The target is a bacterial protein annotated as uroporphyrin-III C-methyltransferase, and the sequence used here may be one domain of it.

Target sequence: MAKRSPRISITRAYAAAKAAAAGEYRVLVDRLWPRGVSKDSLHLDEWRKEIAPTAELRRWFGHREDRWDEFRIRYAAELAEKKDDLKELRSLPAKHHLVLLYGARDEEHNNAVVLRDVLLRRRIRKST

The starting design was a minibinder of three helices and 63 residues.

Starting sequence: DDDGMADEQLEDLVETFLDEGASDPGAALLALLSGYDYTEREQRRILRRFMRALARARRRRAQ

The two are predicted to dock like this:
């Protein structure tokens, strides 16, 4: 039988303020707690601050879309140094729907997008 | 004035930026905040608090 793909989804924390569905494991992967969101409303299982991009990488990226391709490569390189964290996160989809929560305003160009690709062992390359 | 940044979170950011060896922690903080829902007034207040906490943390590590 074909092997099932791991269930990993991405949701902005401000959109995720409803009760967790059965089988979800919700992990906040940002450095900052989402402003104005109570702990009760987020239903978070873990806050993994250490998996977020470093301060220097965030400073360089500055949420600029023209730096997105390079950000993906650099953040993937940072994640490669966090093998134990990746191993733990990769173990969760076997028993859960892993939900990665992030707070940044840009829903397409954020760290959770890259982290999901790395957890799924997808190739990180420039879009051109 | 409440800027939406708890003291505990602020102290954690200070220690994290120091551990990572950030060359300009204040600039790194502002870059971080700019992607989130903080006003300019709140960012300035958080930065002031951060720089004071950073100075204290540097003194502790130097002892």
């Amino acid at each position: 039988m074909a092997k099932r793909s791991p269930r990993i989804s991405i949701t902005r924390a401000y959109a995720a303020a409803k009760a967790a569905a059965a089988g979800e494991y919700r992990v906040l992967v940002d450095r900052l707690w989402p402003r104005g969101v109570s702990k009760d409303s987020l239903h978070l299982d873990e806050w993994r601050k250490e998996i977020a991009p470093t301060a220097e990488l965030r400073r360089w990226f500055g949420h600029r879309e023209d730096r997105w391709d390079e950000f993906r490569i650099r953040y993937a390189a940072e994640l490669a140094e966090k093998k134990d964290d990746l191993k733990e996160l990769r173990s969760l989809p076997a028993k859960h729907h892993l939900v990665l929560l992030y707070g940044a305003r840009d829903e397409e160009h954020n760290n959770a997008v890259v982290l999901r690709d790395v957890l799924l062992r997808r190739r990180i390359r420039k879009s051109t | 004035d409440d800027d939406g940044m708890a003291d505990e979170q602020l102290e954690d950011l200070v220690e994290t930026f120091l551990d990572e060896g950030a060359s300009d922690p204040g600039a790194a903080l502002l870059a971080l905040l700019s992607g989130y829902d903080y006003t300019e007034r709140e960012q300035r207040r958080i930065l002031r608090r951060f720089m004071r906490a950073l100075a204290r943390a540097r003194r502790r590590r130097a002892q």

The site on the target comprised a loop from Asp30 to Arg35, a helical stretch from Ala55 to Arg59, and nearby residues including Lys49, Thr54, His63 and Arg105. It offered many positive charges around a few nonpolar side chains. All structures and binding effects described here came from computation, not measurement. Each variant was compared with the parent, meaning the best design up to that point, and all edits were in the binder.

## Variant 1: G35N and Y38F

G35N with Y38F was predicted to be deleterious. In the parent, Gly35, at the end of helix 2, formed a backbone hydrogen bond with target Arg105, while Tyr38 lay against target Arg35. The edits added an amide side chain and removed a hydroxyl, but the variant could not be placed reliably, leaving the cause unclear.

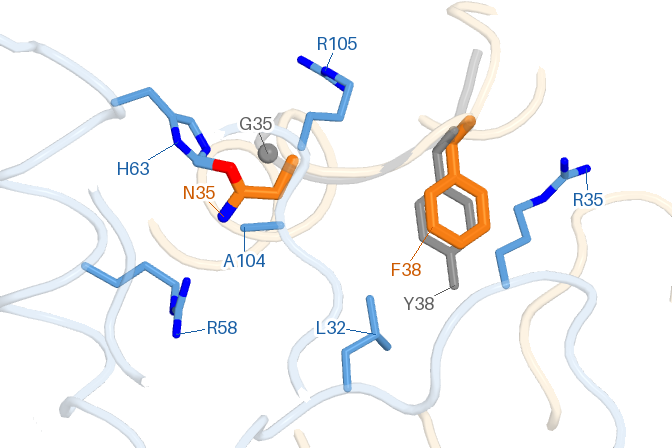
G35N and Y38F near target Arg35 and Arg105, with old side chains gray, new ones orange and target residues blue. Dashes in these pictures mark polar contacts in a single prediction; a bond that most other predictions lack is treated as absent in the text.

## Variant 2: Q9E, L32D and A53V

Q9E, L32D and A53V together came out ahead in the prediction. Binder Leu32, in helix 2, had touched target Leu32 and Arg58. Aspartate kept those contacts, adding a salt bridge to Arg58 and a backbone hydrogen bond to target His63. Glu9 retained the glutamine's hydrogen bond to the backbone of target Trp33, and position 53 made no lasting contact. Charge pairing plausibly helped, although no edit was tested alone. This variant became the parent.

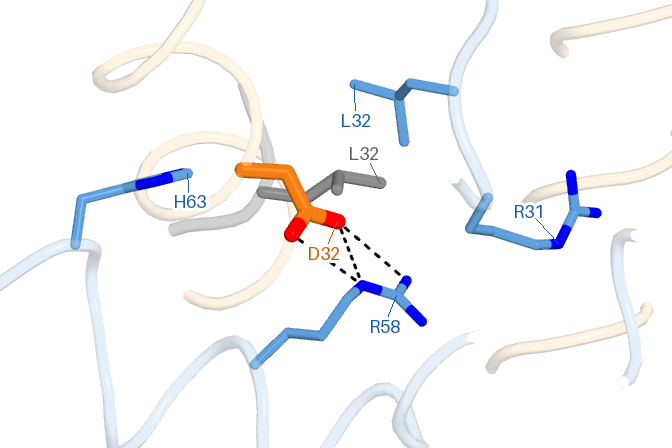
L32D with target Leu32, Arg58 and His63.

## Variant 3: G4S and F17I

Predicted affinity was much lower with G4S and F17I. Gly4 had only grazed target Arg35, whereas Phe17, in helix 1, rested on target Ala55. No dependable complex emerged; perhaps the shorter, branched isoleucine could not replace the ring.

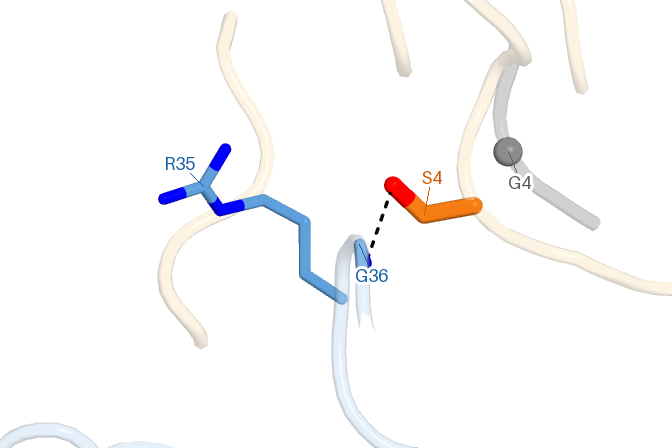
G4S near target Arg35 and Gly36.

## Variant 4: F17L and D32N

Combining F17L with D32N was predicted to be very harmful. The edits removed the ring over target Ala55 and the charge paired with target Arg58. Either loss could have mattered, and the variant's placement was too uncertain to tell.

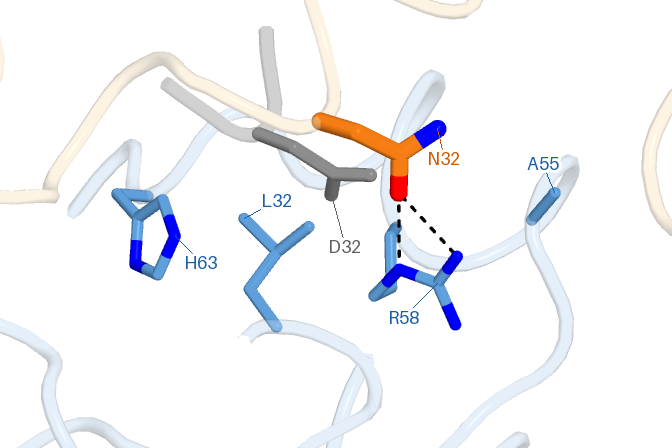
D32N with target Leu32, Ala55 and Arg58.

## Variant 5: A28Q, G35Q and Y36H

The set A28Q, G35Q and Y36H fell behind in the prediction. Gln28 added target Ala55 to its predecessor's contact with Arg59, and Gln35 touched target His63 instead of bonding to Arg105. Tyr36, in the loop after helix 2, had hydrogen-bonded to target Asp30 and Arg105 and touched Leu32, His63 and Gly103. The smaller histidine kept only the Leu32 contact, a plausible source of the loss.

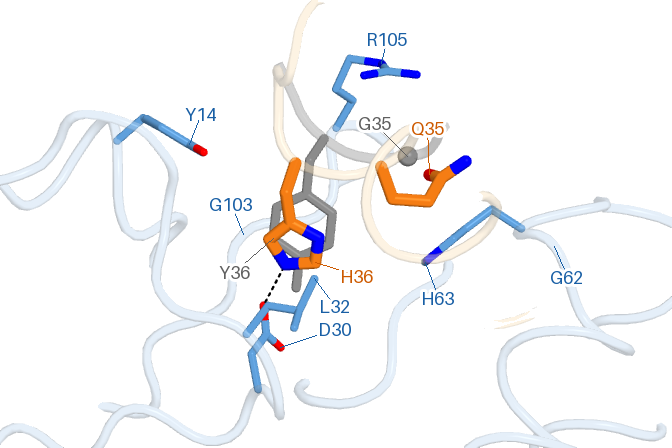
Y36H and G35Q with target Asp30, Leu32, His63 and Arg105.

## Variant 6: A28P and D37G

A28P with D37G was predicted to be strongly deleterious. Ala28 had met target Arg59, while Asp37 paired with target Arg12 and touched Arg105. No convincing binding mode remained. Proline may have distorted helix 2, and glycine gave up a charge suited to these arginines.

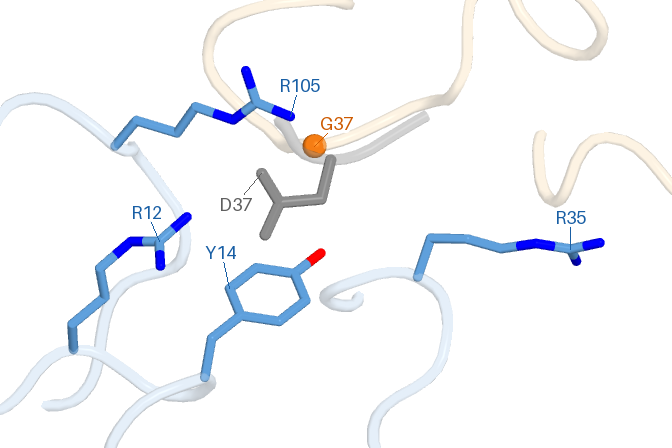
D37G near target Arg12, Arg35 and Arg105.

## Variant 7: F17Y and D32N

F17Y and D32N lowered predicted affinity. Tyr17 still covered target Ala55, but Asn32 offered target Arg58 a hydrogen bond in place of a salt bridge. Binder Glu9 also lost hold of target Trp33. New contacts elsewhere, including one from Ser23 to target Glu56, apparently did not compensate.

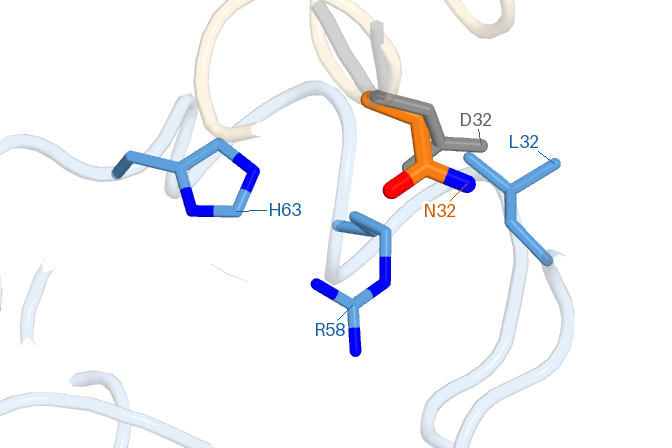
D32N with target Leu32, Arg58 and His63.

## Variant 8: V14A and G35E

The pair V14A and G35E was predicted to be harmful. Val14 had no persistent target contact, and Gly35 had bonded to target Arg105 through its backbone. The variant's position was unresolved, so the contacts gave no explanation.

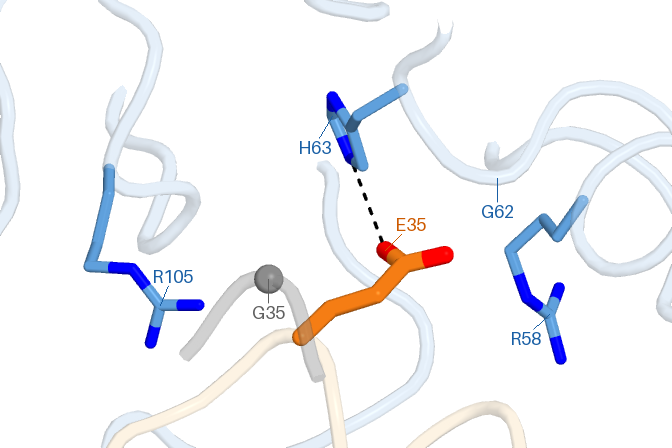
G35E near target Arg58, His63 and Arg105.

## Variant 9: S34A and G35E

With S34A and G35E, the design came out far behind in the prediction. Both original residues had made backbone hydrogen bonds to target Arg105. No reliable complex was found, but both glutamate variants had now lost ground, suggesting that a nearby arginine did not guarantee a good place for an acid.

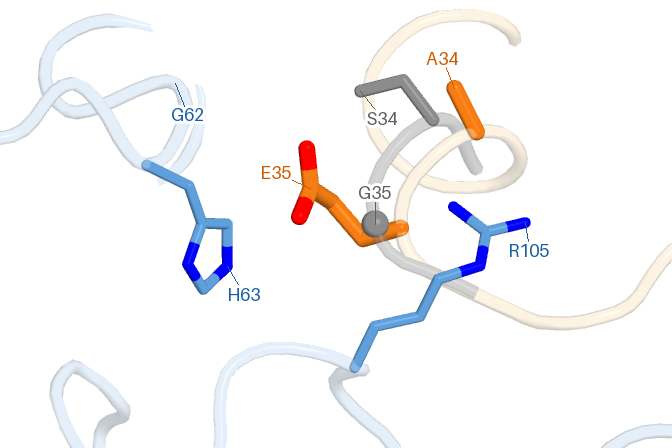
G35E and S34A near target His63 and Arg105.

## Variant 10: A28S and G35N

A28S with G35N was predicted to be highly beneficial. Where alanine had simply touched target Arg59, Ser28 hydrogen-bonded to it and met Ala55. Asn35 only brushed target His63 and Arg105, and the backbone bonds from binder positions 32, 34 and 35 disappeared. The serine hydroxyl may have helped, but the contacts hardly explained so large a gain. G35N had also appeared in variant 1, so its effect may have depended on accompanying changes. Both edits were carried forward.

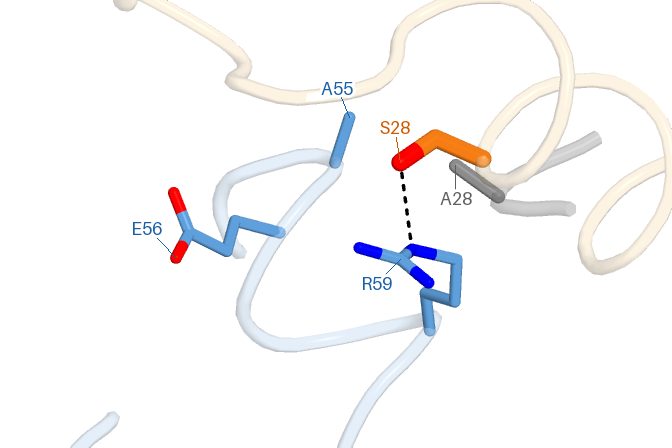
A28S with target Ala55, Glu56 and Arg59.

## Variant 11: A22V and D32L

Predicted affinity dropped sharply with A22V and D32L. Ala22, in the loop after helix 1, had only skimmed target Glu56, whereas Asp32 paired with target Arg58. Leucine could not form that salt bridge, and the variant found no settled position.

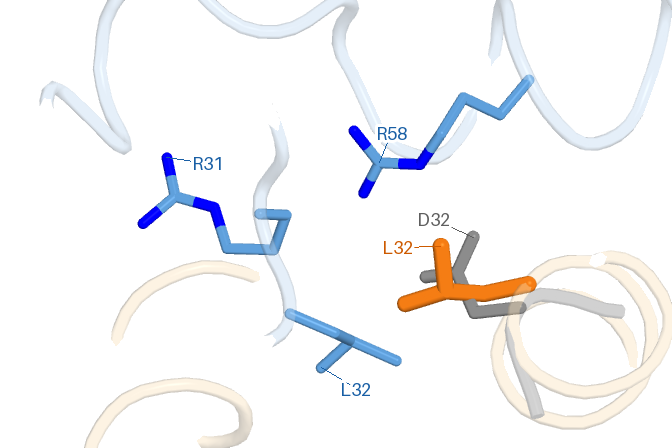
D32L with target Arg31, Leu32 and Arg58.

## Variant 12: S28A and D32L

S28A and D32L, both reversions, were predicted to be very harmful. They removed the groups that bonded to target Arg59 and Arg58, and no trustworthy complex emerged. Although leucine had served in the starting design, the current parent seemed to depend on the aspartate.

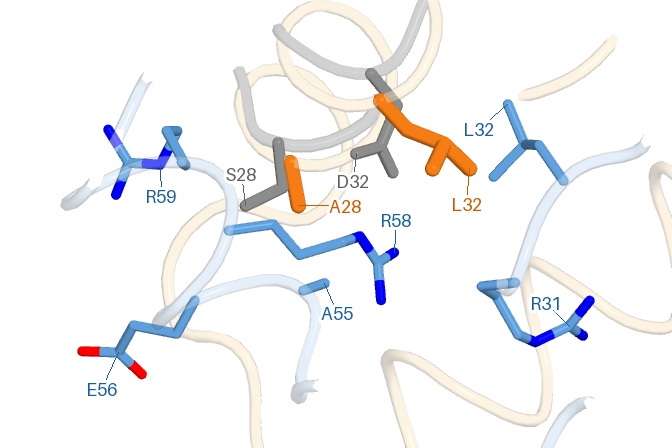
D32L and S28A near target Arg58 and Arg59, with the variant laid onto the parent's pose.

## Variant 13: G21H and A22V

G21H together with A22V was predicted to be helpful. Both loop positions remained only lightly in touch with target Glu56, with Val22 also brushing Ala55. Binder Glu9 gained contact with target Trp47, while Ser28 lost its hydrogen bond to target Arg59. These shifts did not clearly explain the gain, but the result pointed to D32L as the likelier problem in variant 11. This design became the parent.

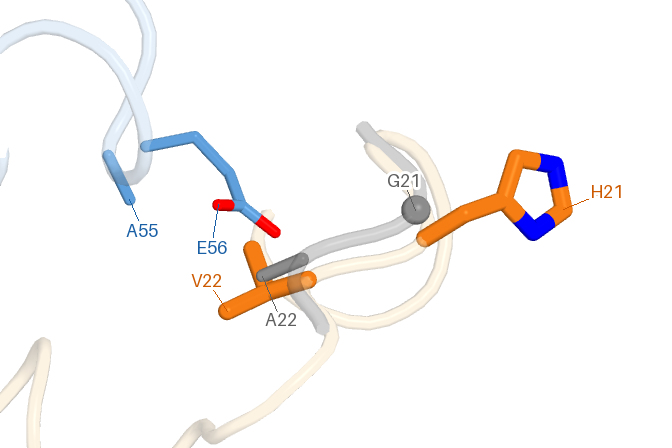
A22V and G21H beside target Ala55 and Glu56.

## Variant 14: Y36F and L47Y

The edits Y36F and L47Y were predicted to be neutral. Phe36 lost the hydrogen bond to target Asp30 but lay against Asp30 and Leu32, and position 47, in helix 3, stayed out of steady contact. The ring therefore seemed more important than its hydroxyl. The parent was retained.

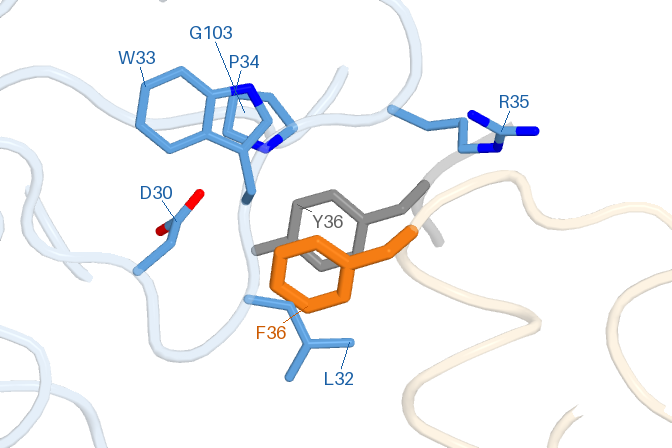
Y36F with target Asp30, Leu32 and Pro34.

## Variant 15: F17Y and A31D

F17Y with A31D came out behind in the prediction. Tyr17 preserved the contact with target Ala55, and Asp31 added a salt bridge to target Arg59, which alanine had merely touched. The contacts did not account for the loss, although a hydroxyl poorly suited to the nonpolar Ala55 contact would fit both Tyr17 variants.

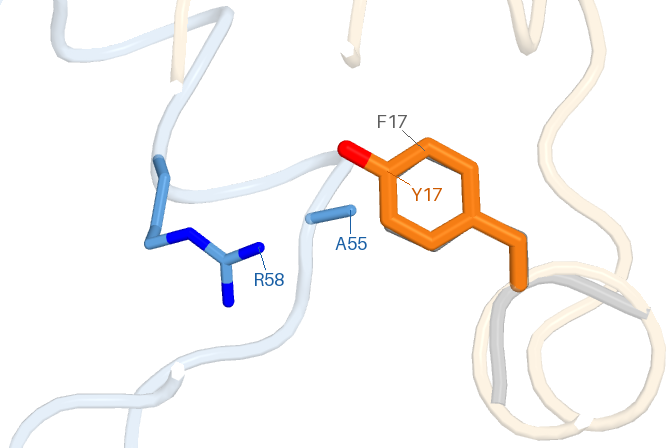
F17Y beside target Ala55 and Arg58.

## Variant 16: E20Y and S28M

E20Y and S28M gave much lower predicted affinity. Glu20, at the end of helix 1, had rested on target Thr54 and hydrogen-bonded to the Ala55 backbone; Ser28 was by now only a marginal contact. The variant's placement was uncertain, but tyrosine may have been unable to reproduce the carboxylate's bond.

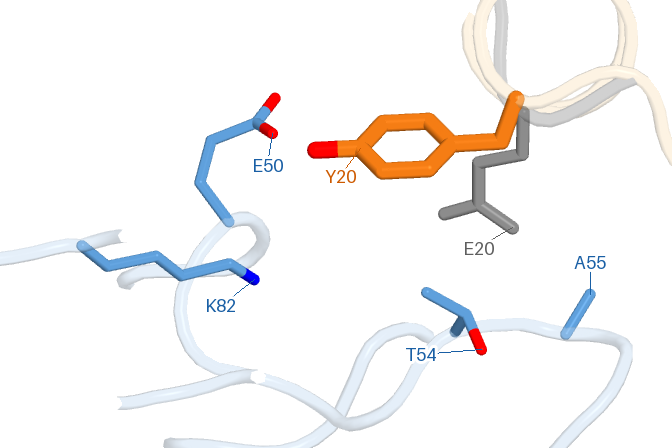
E20Y near target Thr54 and Ala55, with the variant laid onto the parent's pose.

## Variant 17: E20M, D32F and E42Q

Together, E20M, D32F and E42Q were predicted to be strongly deleterious. The three acids had engaged target Ala55, Arg58 and Arg35, respectively. Without them the binder shifted: Met20 met target Ala77 and Glu78, Phe32 met Ala76 and Ala77, and Gln42 held no steady contact. The acids had probably helped to specify the original site.

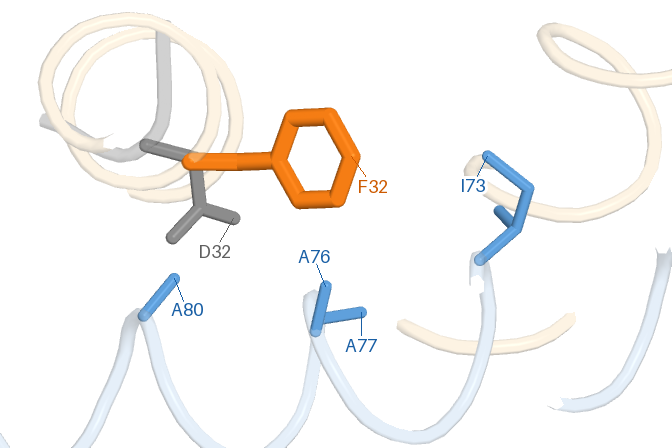
D32F near target Ala76 and Ala77, with the parent laid onto the new pose.

## Variant 18: E20F and E42D

E20F with E42D fell far behind in the prediction, and no clear binding mode was found. Phenylalanine could not hydrogen-bond to target Ala55 as Glu20 had. Asp42, in helix 3, kept the charge that had paired with target Arg35 but may have been too short to reach.

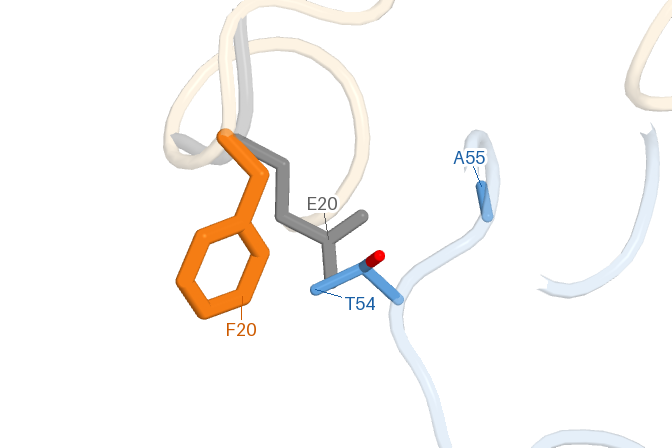
E20F near target Thr54 and Ala55, with the variant laid onto the parent's pose.

## What the predictions favor

The best design was variant 13, carrying Q9E, G21H, A22V, A28S, L32D, G35N and A53V. It came out far ahead of the start in the prediction, with a confidently modelled interface.

Final sequence: DDDGMADEELEDLVETFLDEHVSDPGASLLADLSNYDYTEREQRRILRRFMRVLARARRRRAQ

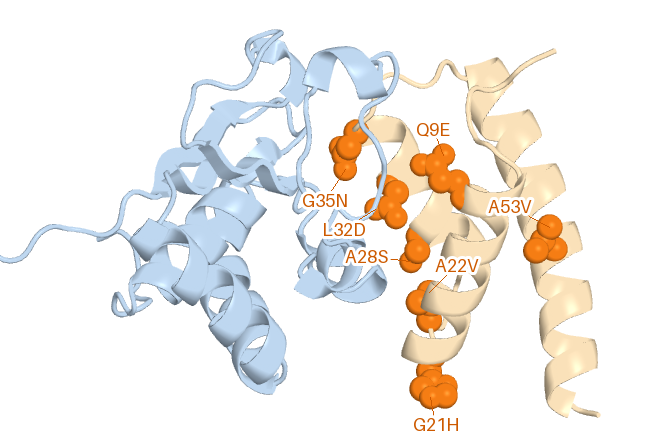
The final complex, with the target pale blue, the binder pale orange and side chains changed from the start as orange spheres.

The predictions favor well-placed acids around a compact nonpolar contact. The best-supported choices are binder Asp32, paired with target Arg58, and Glu20, bonded to the backbone of target Ala55; every variant that replaced either lost ground. Binder Asp12, Asp37 and Glu42 complete the charge pattern, facing target Arg31 and Lys49, Arg105, and Arg35, respectively. For nonpolar contact, the models favor binder Phe17 over target Ala55, and Leu13 with tyrosine or phenylalanine at position 36 against target Leu32. They also favor Ser28 with Asn35, and His21 with Val22, although these residues make little direct contact.

Because edits always came in groups, individual assignments remain inferences. On that basis, the changes to avoid are neutralizing positions 20 or 32, replacing Phe17, putting proline or a long side chain at 28, placing histidine at 36, and adding acids at 31 or 35 simply because a target arginine is near.